# Substitutions in an antibody against a bacterial thioredoxin-like protein

The surface this antibody covered ran from a lysine-bearing helix, across loops and a short stretch of strand, to the start of another helix. It belonged to a bacterial thioredoxin-like fold domain-containing protein, and it offered a mix of charges, hydrophobic side chains and exposed backbone.

Target sequence: MQIKVIGTGCDKCDKLYGNTQEALTELGIEAQLEKVEDLLEIVKLGVMTSPSLMIDGKLVVSGQVVSKDKIKKLLRP

Starting antibody Fv: VH: EVQLVESGGGLVKPGGSLKLSCTASGFTISNYETSWVRQTPEKRLEWVAFIEVYNDNAYYPDTVKGRFTISRDNAENTLYLQMSSLKSEDTAIYYCARNLQGDMDYWGLGTTLTVSS VL: DIQMTQSPSSLSASLGGRVTITCKASQDVDKLLAWYQHKPGKGPRLLIHYADKLQPGIPSRFSGSGSGRDYSFSISNLEPEDVATYYCLQTYDDYSFGAGTKLELK

Predicted structure:
């Protein structure tokens, strides 16, 4: 499972990353969690809203922070 | 200049339907998340819908879920709220808003829905 | 479902004075909290985002503070144009508004 938190170094980006990390820990899910902050990489992903969350190449959250409980739901069918 | 203009409010009987419109100018609606928020007669503000820009995911509180649908027409630069199974509790002034990083930074002037028998 | 408890429900203050409004969240909202001004016949106006960050064009006599569950909003050097209802909004998990605080001048 590949998870990306996308955004250019903002406070809200850090919050989304932290919430995602907590959700993974609480569900016991092993995943590659990365923070994509480099503008060139962000443009390549085609997601210019910040912060955003991508799971296995699928954009699941755009332009907002969501709680760890919401992320847990996005990680489960 | 950023502007949002709501329209389509009116008087509807319980169980009825109504579609609200919100025309945006000064920005491109397809570049922003957008929301609908209502003010009740008791002066409470209640969020009622949110739509994401890239994946069209829509979010609703339980009070309106299944009855309200947010959508947009990017060619017309217009946001919509389709409301059905209306209740007296839905009586409110309805605002559309532009979201930036989750905050609603610009709002319209509102359009009034009255649901009355 | 995050409940926002806003206090007081109304207040009255003199020109040039200072007022403080508080919001307490039912859980930690991680500074994802905004303050809005609302006048009749207009849409709400965003004043403060991320608990303490002033929106462009908003006078510096408006301020916000807080973290966790406890947030405050203040207006100094009150002017007649500040007569309005003020709301907090959490944006951490969906959106929940406080009940509002109606500000009047003495």
């Amino acid at each position: 499972m590949q998870i990306k938190v996308i955004g250019t170094g903002c406070d809200k980006c850090d919050k989304l990353y932290g919430n995602t990390q907590e959700a993974l820990t609480e569900l016991g899910i092993e995943a590659q969690l990365e923070k994509v902050e480099d503008l060139l990489e962000i443009v390549k992903l085609g997601v210019m809203t910040s912060p955003s969350l991508m799971i296995d190449g699928k954009l699941v959250v755009s332009g907002q922070v969501v709680s760890k409980d919401k992320i847990k739901k996005l990680l489960r069918p | 200049e950023v502007q949002l203009v709501e329209s389509g409010g009116g008087l509807v009987k319980p169980g009825g339907s109504l579609k609200l419109s919100c025309t945006a100018s000064g920005f491109t609606i397809s570049n922003y998340e957008t929301s609908w928020v209502r003010q009740t007669p008791e002066k409470r503000l209640e969020w009622v819908a949110f739509i994401e820009v890239y994946n069209d995911n829509a979010y609703y509180p339980d009070t309106v879920k299944g009855r309200f649908t947010i959508s947009r027409d990017n060619a017309e630069n217009t946001l919509y709220l389709q409301m059905s199974s209306l209740k007296s509790e839905d009586t409110a002034i309805y605002y559309c808003a532009r979201n930036l990083q989750g905050d609603m930074d610009y709002w319209g002037l509102g359009t009034t829905l009255t649901v009355s028998s | 479902d995050i409940q926002m408890t806003q206090s007081p429900s109304s207040l009255s203050a003199s020109l040039g004075g200072r007022v403080t409004i508080t919001c307490k969240a039912s859980q930690d909202v991680d500074k994802l909290l905004a303050w809005y001004q609302h006048k009749p016949g207009k849409g709400p106006r965003l004043l403060i985002h991320y608990a303490d960050k002033l929106q462009p064009g908003i006078p510096s006599r408006f301020s916000g503070s807080g973290s966790g569950r406890d947030y405050s909003f203040s207006i100094s050097n009150l002017e007649p144009e500040d007569v309005a209802t003020y709301y907090c909004l959490q944006t951490y998990d969906d959106y929940s508004f406080g009940a509002g605080t109606k500000l009047e001048l003495k």

Residues are numbered sequentially along each chain, without an antibody numbering scheme. All structures and binding changes here were computed, and none was measured.

## Heavy-chain Tyr59 to Phe; light-chain Asp30 to Glu, Leu32 to His and Tyr92 to Arg

The first variant combined these four substitutions and was predicted to bind much worse than the starting design. Originally, light-chain Asp30 formed a salt bridge with target Lys15, Leu32 packed against target Lys12 and Val65, and Tyr92 met target Ser67. Heavy-chain Tyr59 only grazed the surface. The variant had no reliable pose, and no single change could be blamed.

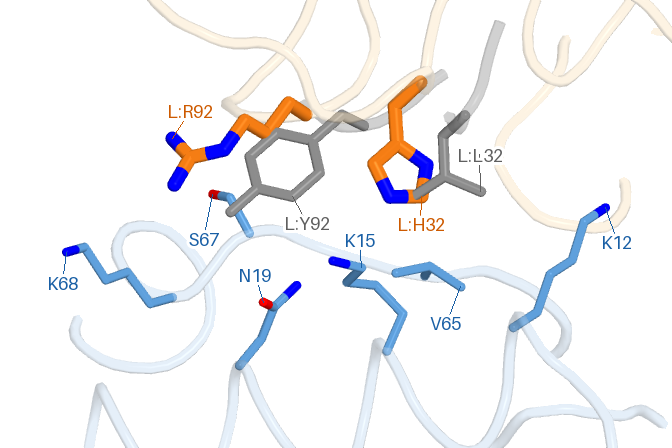
Light-chain Tyr92 to Arg and Leu32 to His, with old side chains gray, new ones orange and target residues, including Lys12, Val65 and Ser67, blue. In every panel, a dashed line is a polar contact in that particular model; the text counts only contacts that most of the models share.

## Light-chain Tyr92 to Arg

Alone, light-chain Tyr92 to Arg was predicted to be neutral. Arginine gave up the packing and backbone hydrogen bond with target Ser67. New hydrogen bonds from heavy-chain Glu33 to target Thr49 and heavy-chain Gln101 to target Ser50 may have compensated. The starting design remained the current lead.

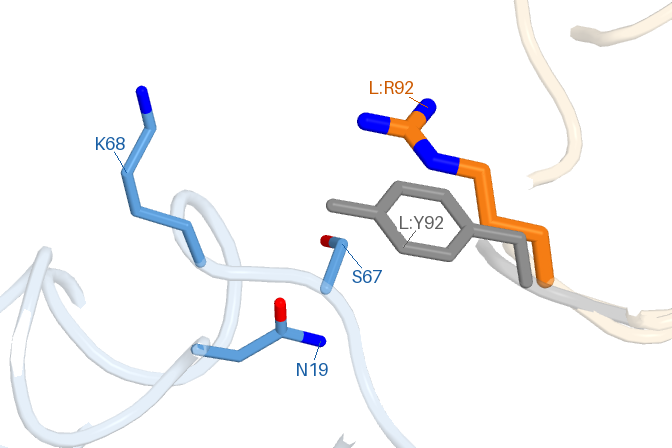
Light-chain Tyr92 to Arg near target Asn19, Ser67 and Lys68.

## Heavy-chain Tyr54 to Lys, Tyr59 to Trp and Leu100 to Lys; light-chain Tyr50 to Phe

Together, these substitutions were expected to enhance affinity greatly, and the variant became the current lead.

Heavy-chain Tyr54 had lain against target Val47, Thr49 and Leu59 and hydrogen-bonded to the Met48 backbone. Lysine instead reached the backbone of target Gly46, whose carbonyl is a natural partner for an amino group. The larger ring of heavy-chain Trp59 turned a glancing contact into packing on target Val61 and Val66. Heavy-chain Lys100 merely brushed target Lys12, while light-chain Phe50 kept its contacts with target Asp11 and Lys12 and added Lys15. Better hydrophobic coverage plausibly helped, but the credit belonged to the set.

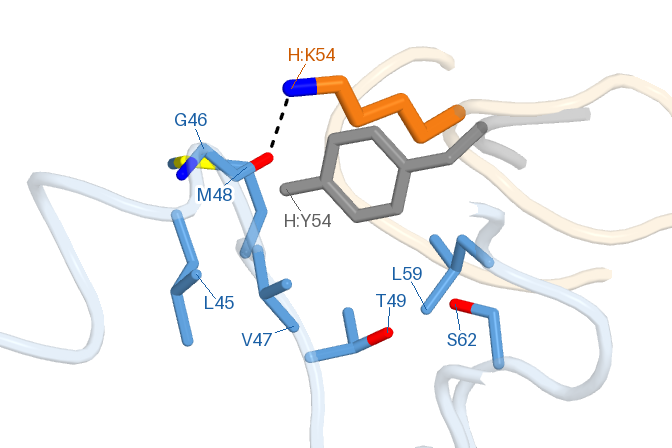
Heavy-chain Tyr54 to Lys near target Gly46, Val47, Met48, Thr49 and Leu59.

## Heavy-chain Phe50 to Leu; light-chain Leu32 to Val, Phe50 to Glu and Asp93 to Asn

This combination was much less likely to bind, by the model, and was dropped. In the current lead, heavy-chain Phe50 rested on target Gln64, light-chain Asp93 hydrogen-bonded to target Ser67, and light-chain Leu32 and Phe50 flanked target Lys12. No dependable pose emerged. Reduced packing, or an acid placed near target Asp11, could have contributed.

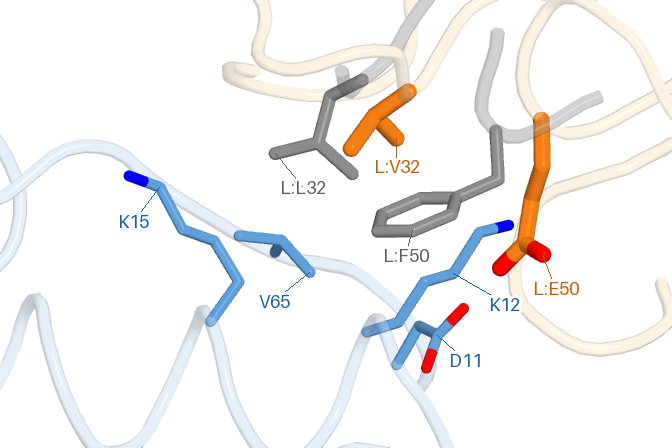
Light-chain Phe50 to Glu and Leu32 to Val near target Asp11, Lys12, Lys15 and Val65.

## Light-chain Tyr92 to Arg, in a new background

Made on the current lead, light-chain Tyr92 to Arg was predicted to be beneficial and was carried forward. Arginine again lost its hold on target Ser67, but this time light-chain Leu32 gained packing on target Lys15. Any benefit therefore seemed indirect and dependent on the surrounding sequence.

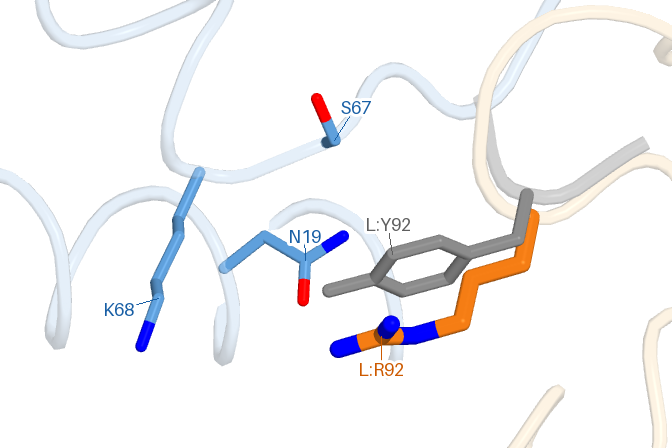
Light-chain Tyr92 to Arg beside target Asn19, Ser67 and Lys68.

## Light-chain Leu32 to Ile

Changing light-chain Leu32 to Ile was expected to reduce affinity sharply, so leucine stayed. It had packed on target Lys12, Lys15 and Val65, and isoleucine lost Lys12. Heavy-chain Val53 also came away from target Met48 and Thr49. The two side chains are isomers, which suggested that shape mattered: isoleucine branches closer to the backbone.

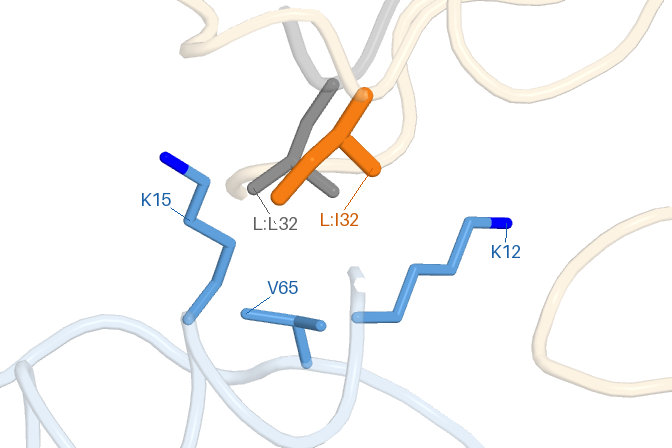
Light-chain Leu32 to Ile among target Lys12, Lys15 and Val65.

## Heavy-chain Gly102 to Glu

With heavy-chain Gly102 changed to Glu, the antibody was predicted to bind far worse, and the substitution was discarded. Glutamate kept the backbone hydrogen bond with target Gly63, added a salt bridge to Lys12 and contacted Gln64 and Val65, although heavy-chain Gln101 left target Pro51. These contacts did not explain the result. Crowding, or strain in a loop suited to glycine, may have outweighed the gains.

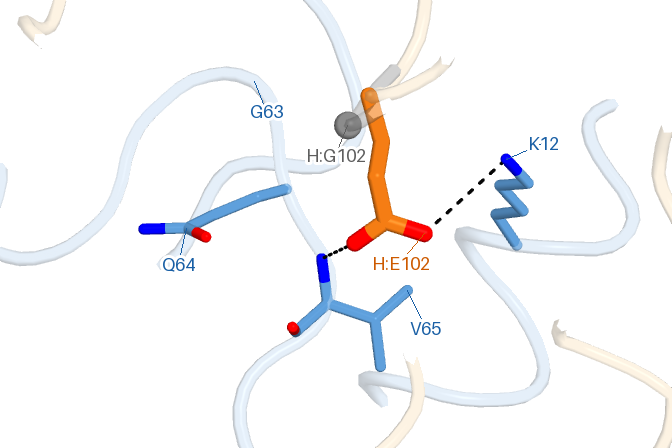
Heavy-chain Gly102 to Glu near target Lys12, Gly63, Gln64 and Val65.

## Heavy-chain Ser30 to Ile, Asn31 to Leu and Gly102 to Thr; light-chain Asp30 to Ser

These four substitutions were predicted to be strongly deleterious and were not kept. Heavy-chain Ser30 had skimmed target Met48, and Asn31 had packed on it. The variant could not be placed with confidence. Losing heavy-chain Gly102 again was a plausible cause, as was removing the light-chain acid that paired with target Lys15.

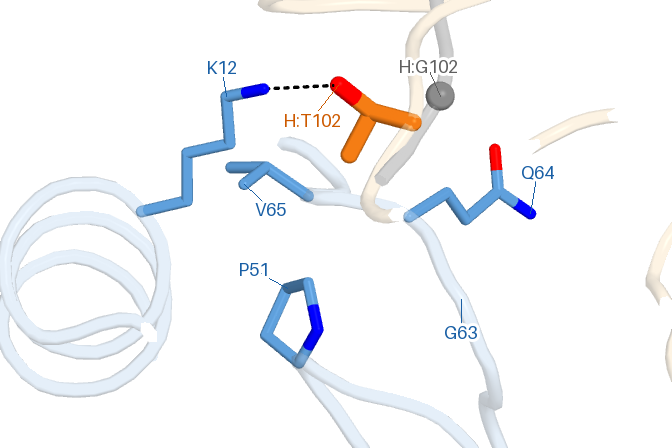
Heavy-chain Gly102 to Thr near target Lys12, Pro51, Gly63, Gln64 and Val65.

## Heavy-chain Ile29 to Leu

Heavy-chain Ile29 to Leu left predicted binding about the same. Neither hydrophobic residue made steady contact with the target, and the current lead stood.

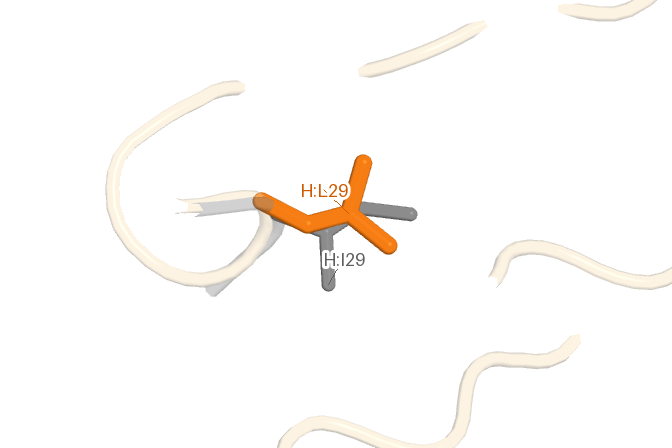
Heavy-chain Ile29 to Leu, with no target residue close enough to draw.

## Heavy-chain Asp105 to Glu

The variant with heavy-chain Asp105 changed to Glu was predicted to bind better and became the current lead. Neither acid touched the target consistently, but heavy-chain Glu52 regained a hydrogen bond to target Gln64, seen earlier in the starting design. The longer side chain may have adjusted how the loops sat, though direct contacts offered no explanation.

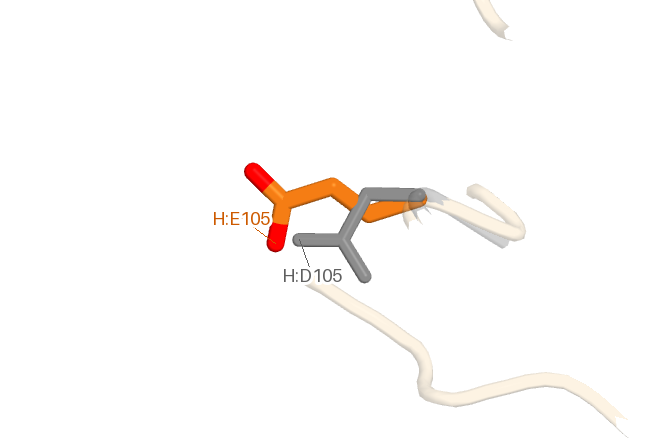
Heavy-chain Asp105 to Glu, with no target residue within drawing range.

## Heavy-chain Asn31 to Ser

Shortening heavy-chain Asn31 to Ser was predicted to be neutral, and asparagine was retained. Packing on target Met48 gave way to a faint contact with Thr49, suggesting that this position contributed little.

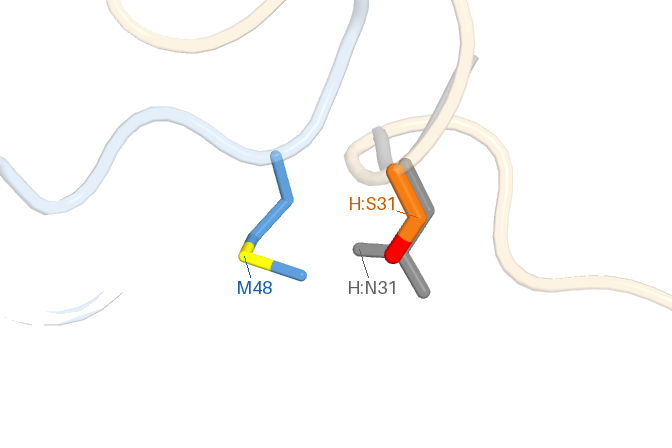
Heavy-chain Asn31 to Ser beside target Met48.

## Light-chain Thr91 to Ile

Light-chain Thr91 to Ile made binding less likely, by the model, and was set aside. Both residues only grazed target Lys12 and Val65, so the extra hydrophobic bulk bought no packing. Meanwhile, heavy-chain Glu52 lost its hydrogen bond to target Gln64, perhaps through a small rearrangement.

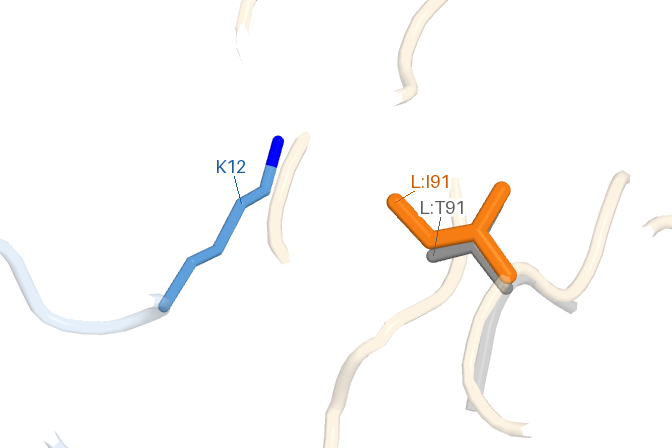
Light-chain Thr91 to Ile near target Lys12.

## Heavy-chain Asn57 to Glu

Replacing heavy-chain Asn57 with Glu was expected to reduce affinity, leaving the current lead in place. Asparagine had hydrogen-bonded to the backbone of target Val60, whereas glutamate made no lasting contact. An amide can donate a hydrogen bond and a longer carboxylate cannot, which may explain the loss.

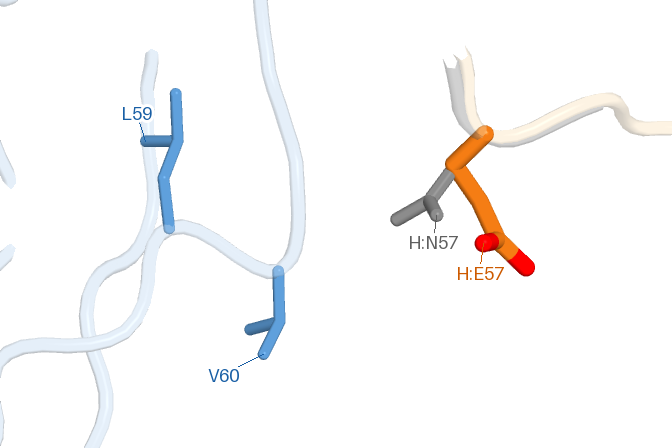
Heavy-chain Asn57 to Glu beside target Leu59 and Val60.

## Light-chain Phe50 to Tyr

Reverting light-chain Phe50 to Tyr was predicted to be neutral, so phenylalanine remained. Both rings packed on target Asp11, Lys12 and Lys15. The hydroxyl seemed unimportant, hinting that the earlier four-substitution gain came mainly from the heavy chain.

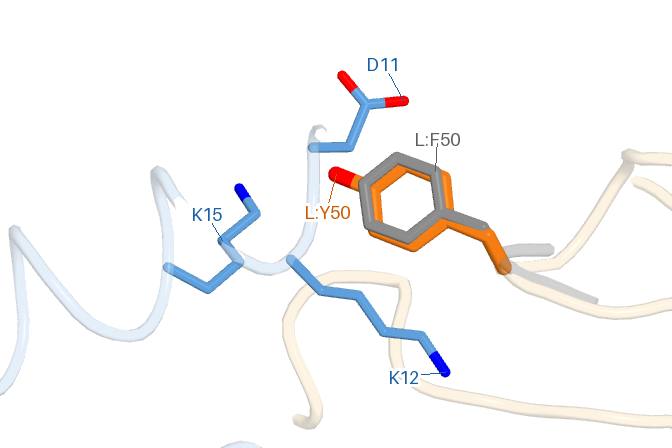
Light-chain Phe50 to Tyr against target Asp11, Lys12 and Lys15.

## Light-chain Asp30 to Glu

On its own, light-chain Asp30 to Glu was predicted to bind worse and was rejected. Glutamate still packed on target Lys15 but lost the salt bridge. The charge was unchanged, so the extra methylene probably misplaced the carboxylate.

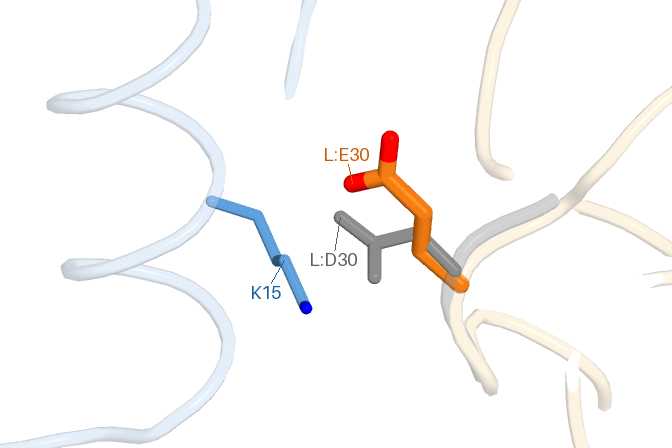
Light-chain Asp30 to Glu beside target Lys15.

## Light-chain Leu32 to Thr

Light-chain Leu32 to Thr was predicted to be highly deleterious and was not adopted. The smaller, polar residue kept contact with target Lys12 and Val65 but lost Lys15, and the pose shifted. Light-chain Asp30 picked up target Asn19, while heavy-chain Glu33 lost packing on target Ser62 and Gly63. As with isoleucine, a side chain branching near the backbone apparently could not span both lysines.

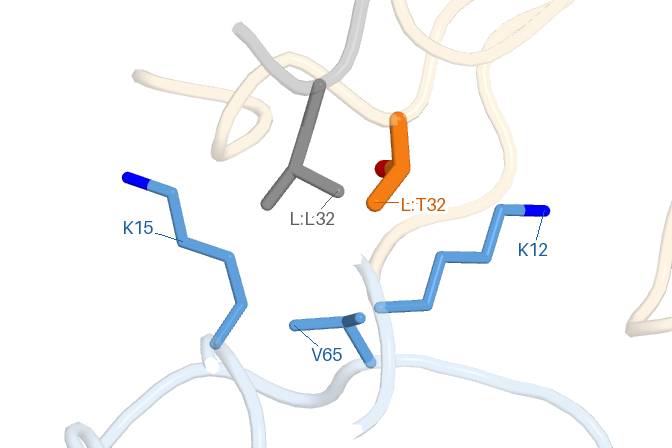
Light-chain Leu32 to Thr among target Lys12, Lys15 and Val65.

## The final design

The best design carried heavy-chain Tyr54 to Lys, Tyr59 to Trp, Leu100 to Lys and Asp105 to Glu, plus light-chain Tyr50 to Phe and Tyr92 to Arg. It was predicted to bind far better than the start, with a confidently modelled interface.

Final sequence: VH: EVQLVESGGGLVKPGGSLKLSCTASGFTISNYETSWVRQTPEKRLEWVAFIEVKNDNAWYPDTVKGRFTISRDNAENTLYLQMSSLKSEDTAIYYCARNKQGDMEYWGLGTTLTVSS VL: DIQMTQSPSSLSASLGGRVTITCKASQDVDKLLAWYQHKPGKGPRLLIHFADKLQPGIPSRFSGSGSGRDYSFSISNLEPEDVATYYCLQTRDDYSFGAGTKLELK

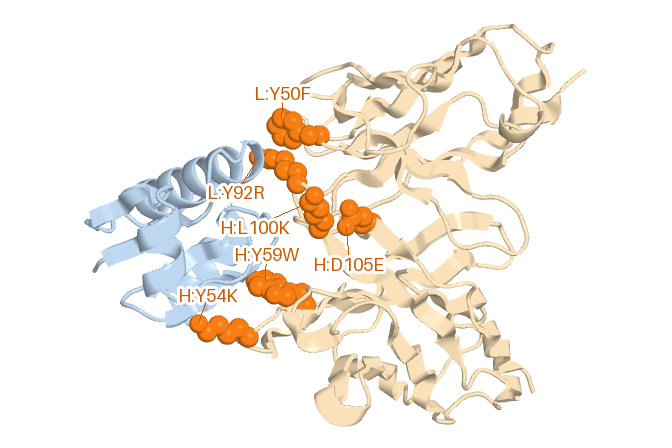
The final complex, with the target pale blue, the antibody pale orange and the side chains that differ from the start as orange spheres.

## What this target wants

Around target Lys12, Lys15 and Val65, the predictions favored leucine at light-chain 32, beside a short acid at light-chain 30 and either Phe or Tyr at light-chain 50. Further salt bridges, never tested individually, joined heavy-chain Asp103 to target Lys12, light-chain Lys53 to target Asp11, and light-chain Asp93 and Asp94 to target Lys70.

Along the target's strand and loops, the model favored glycine at heavy-chain 102 against Gly63 and asparagine at heavy-chain 57 against Val60, with heavy-chain Glu33 and Glu52 hydrogen-bonding to Thr49, Ser62 and Gln64. Heavy-chain Lys54 at target Gly46 and heavy-chain Trp59, finally resting on target Val66 and Lys70, were supported only as part of a group. Light-chain Arg92 and heavy-chain Glu105 appeared to help indirectly.

The predictions argued against β-branched residues at light-chain 32, a side chain at heavy-chain 102, glutamate at light-chain 30 or heavy-chain 57, and isoleucine at light-chain 91. On this surface, exact shape and reach appeared to matter more than added contacts.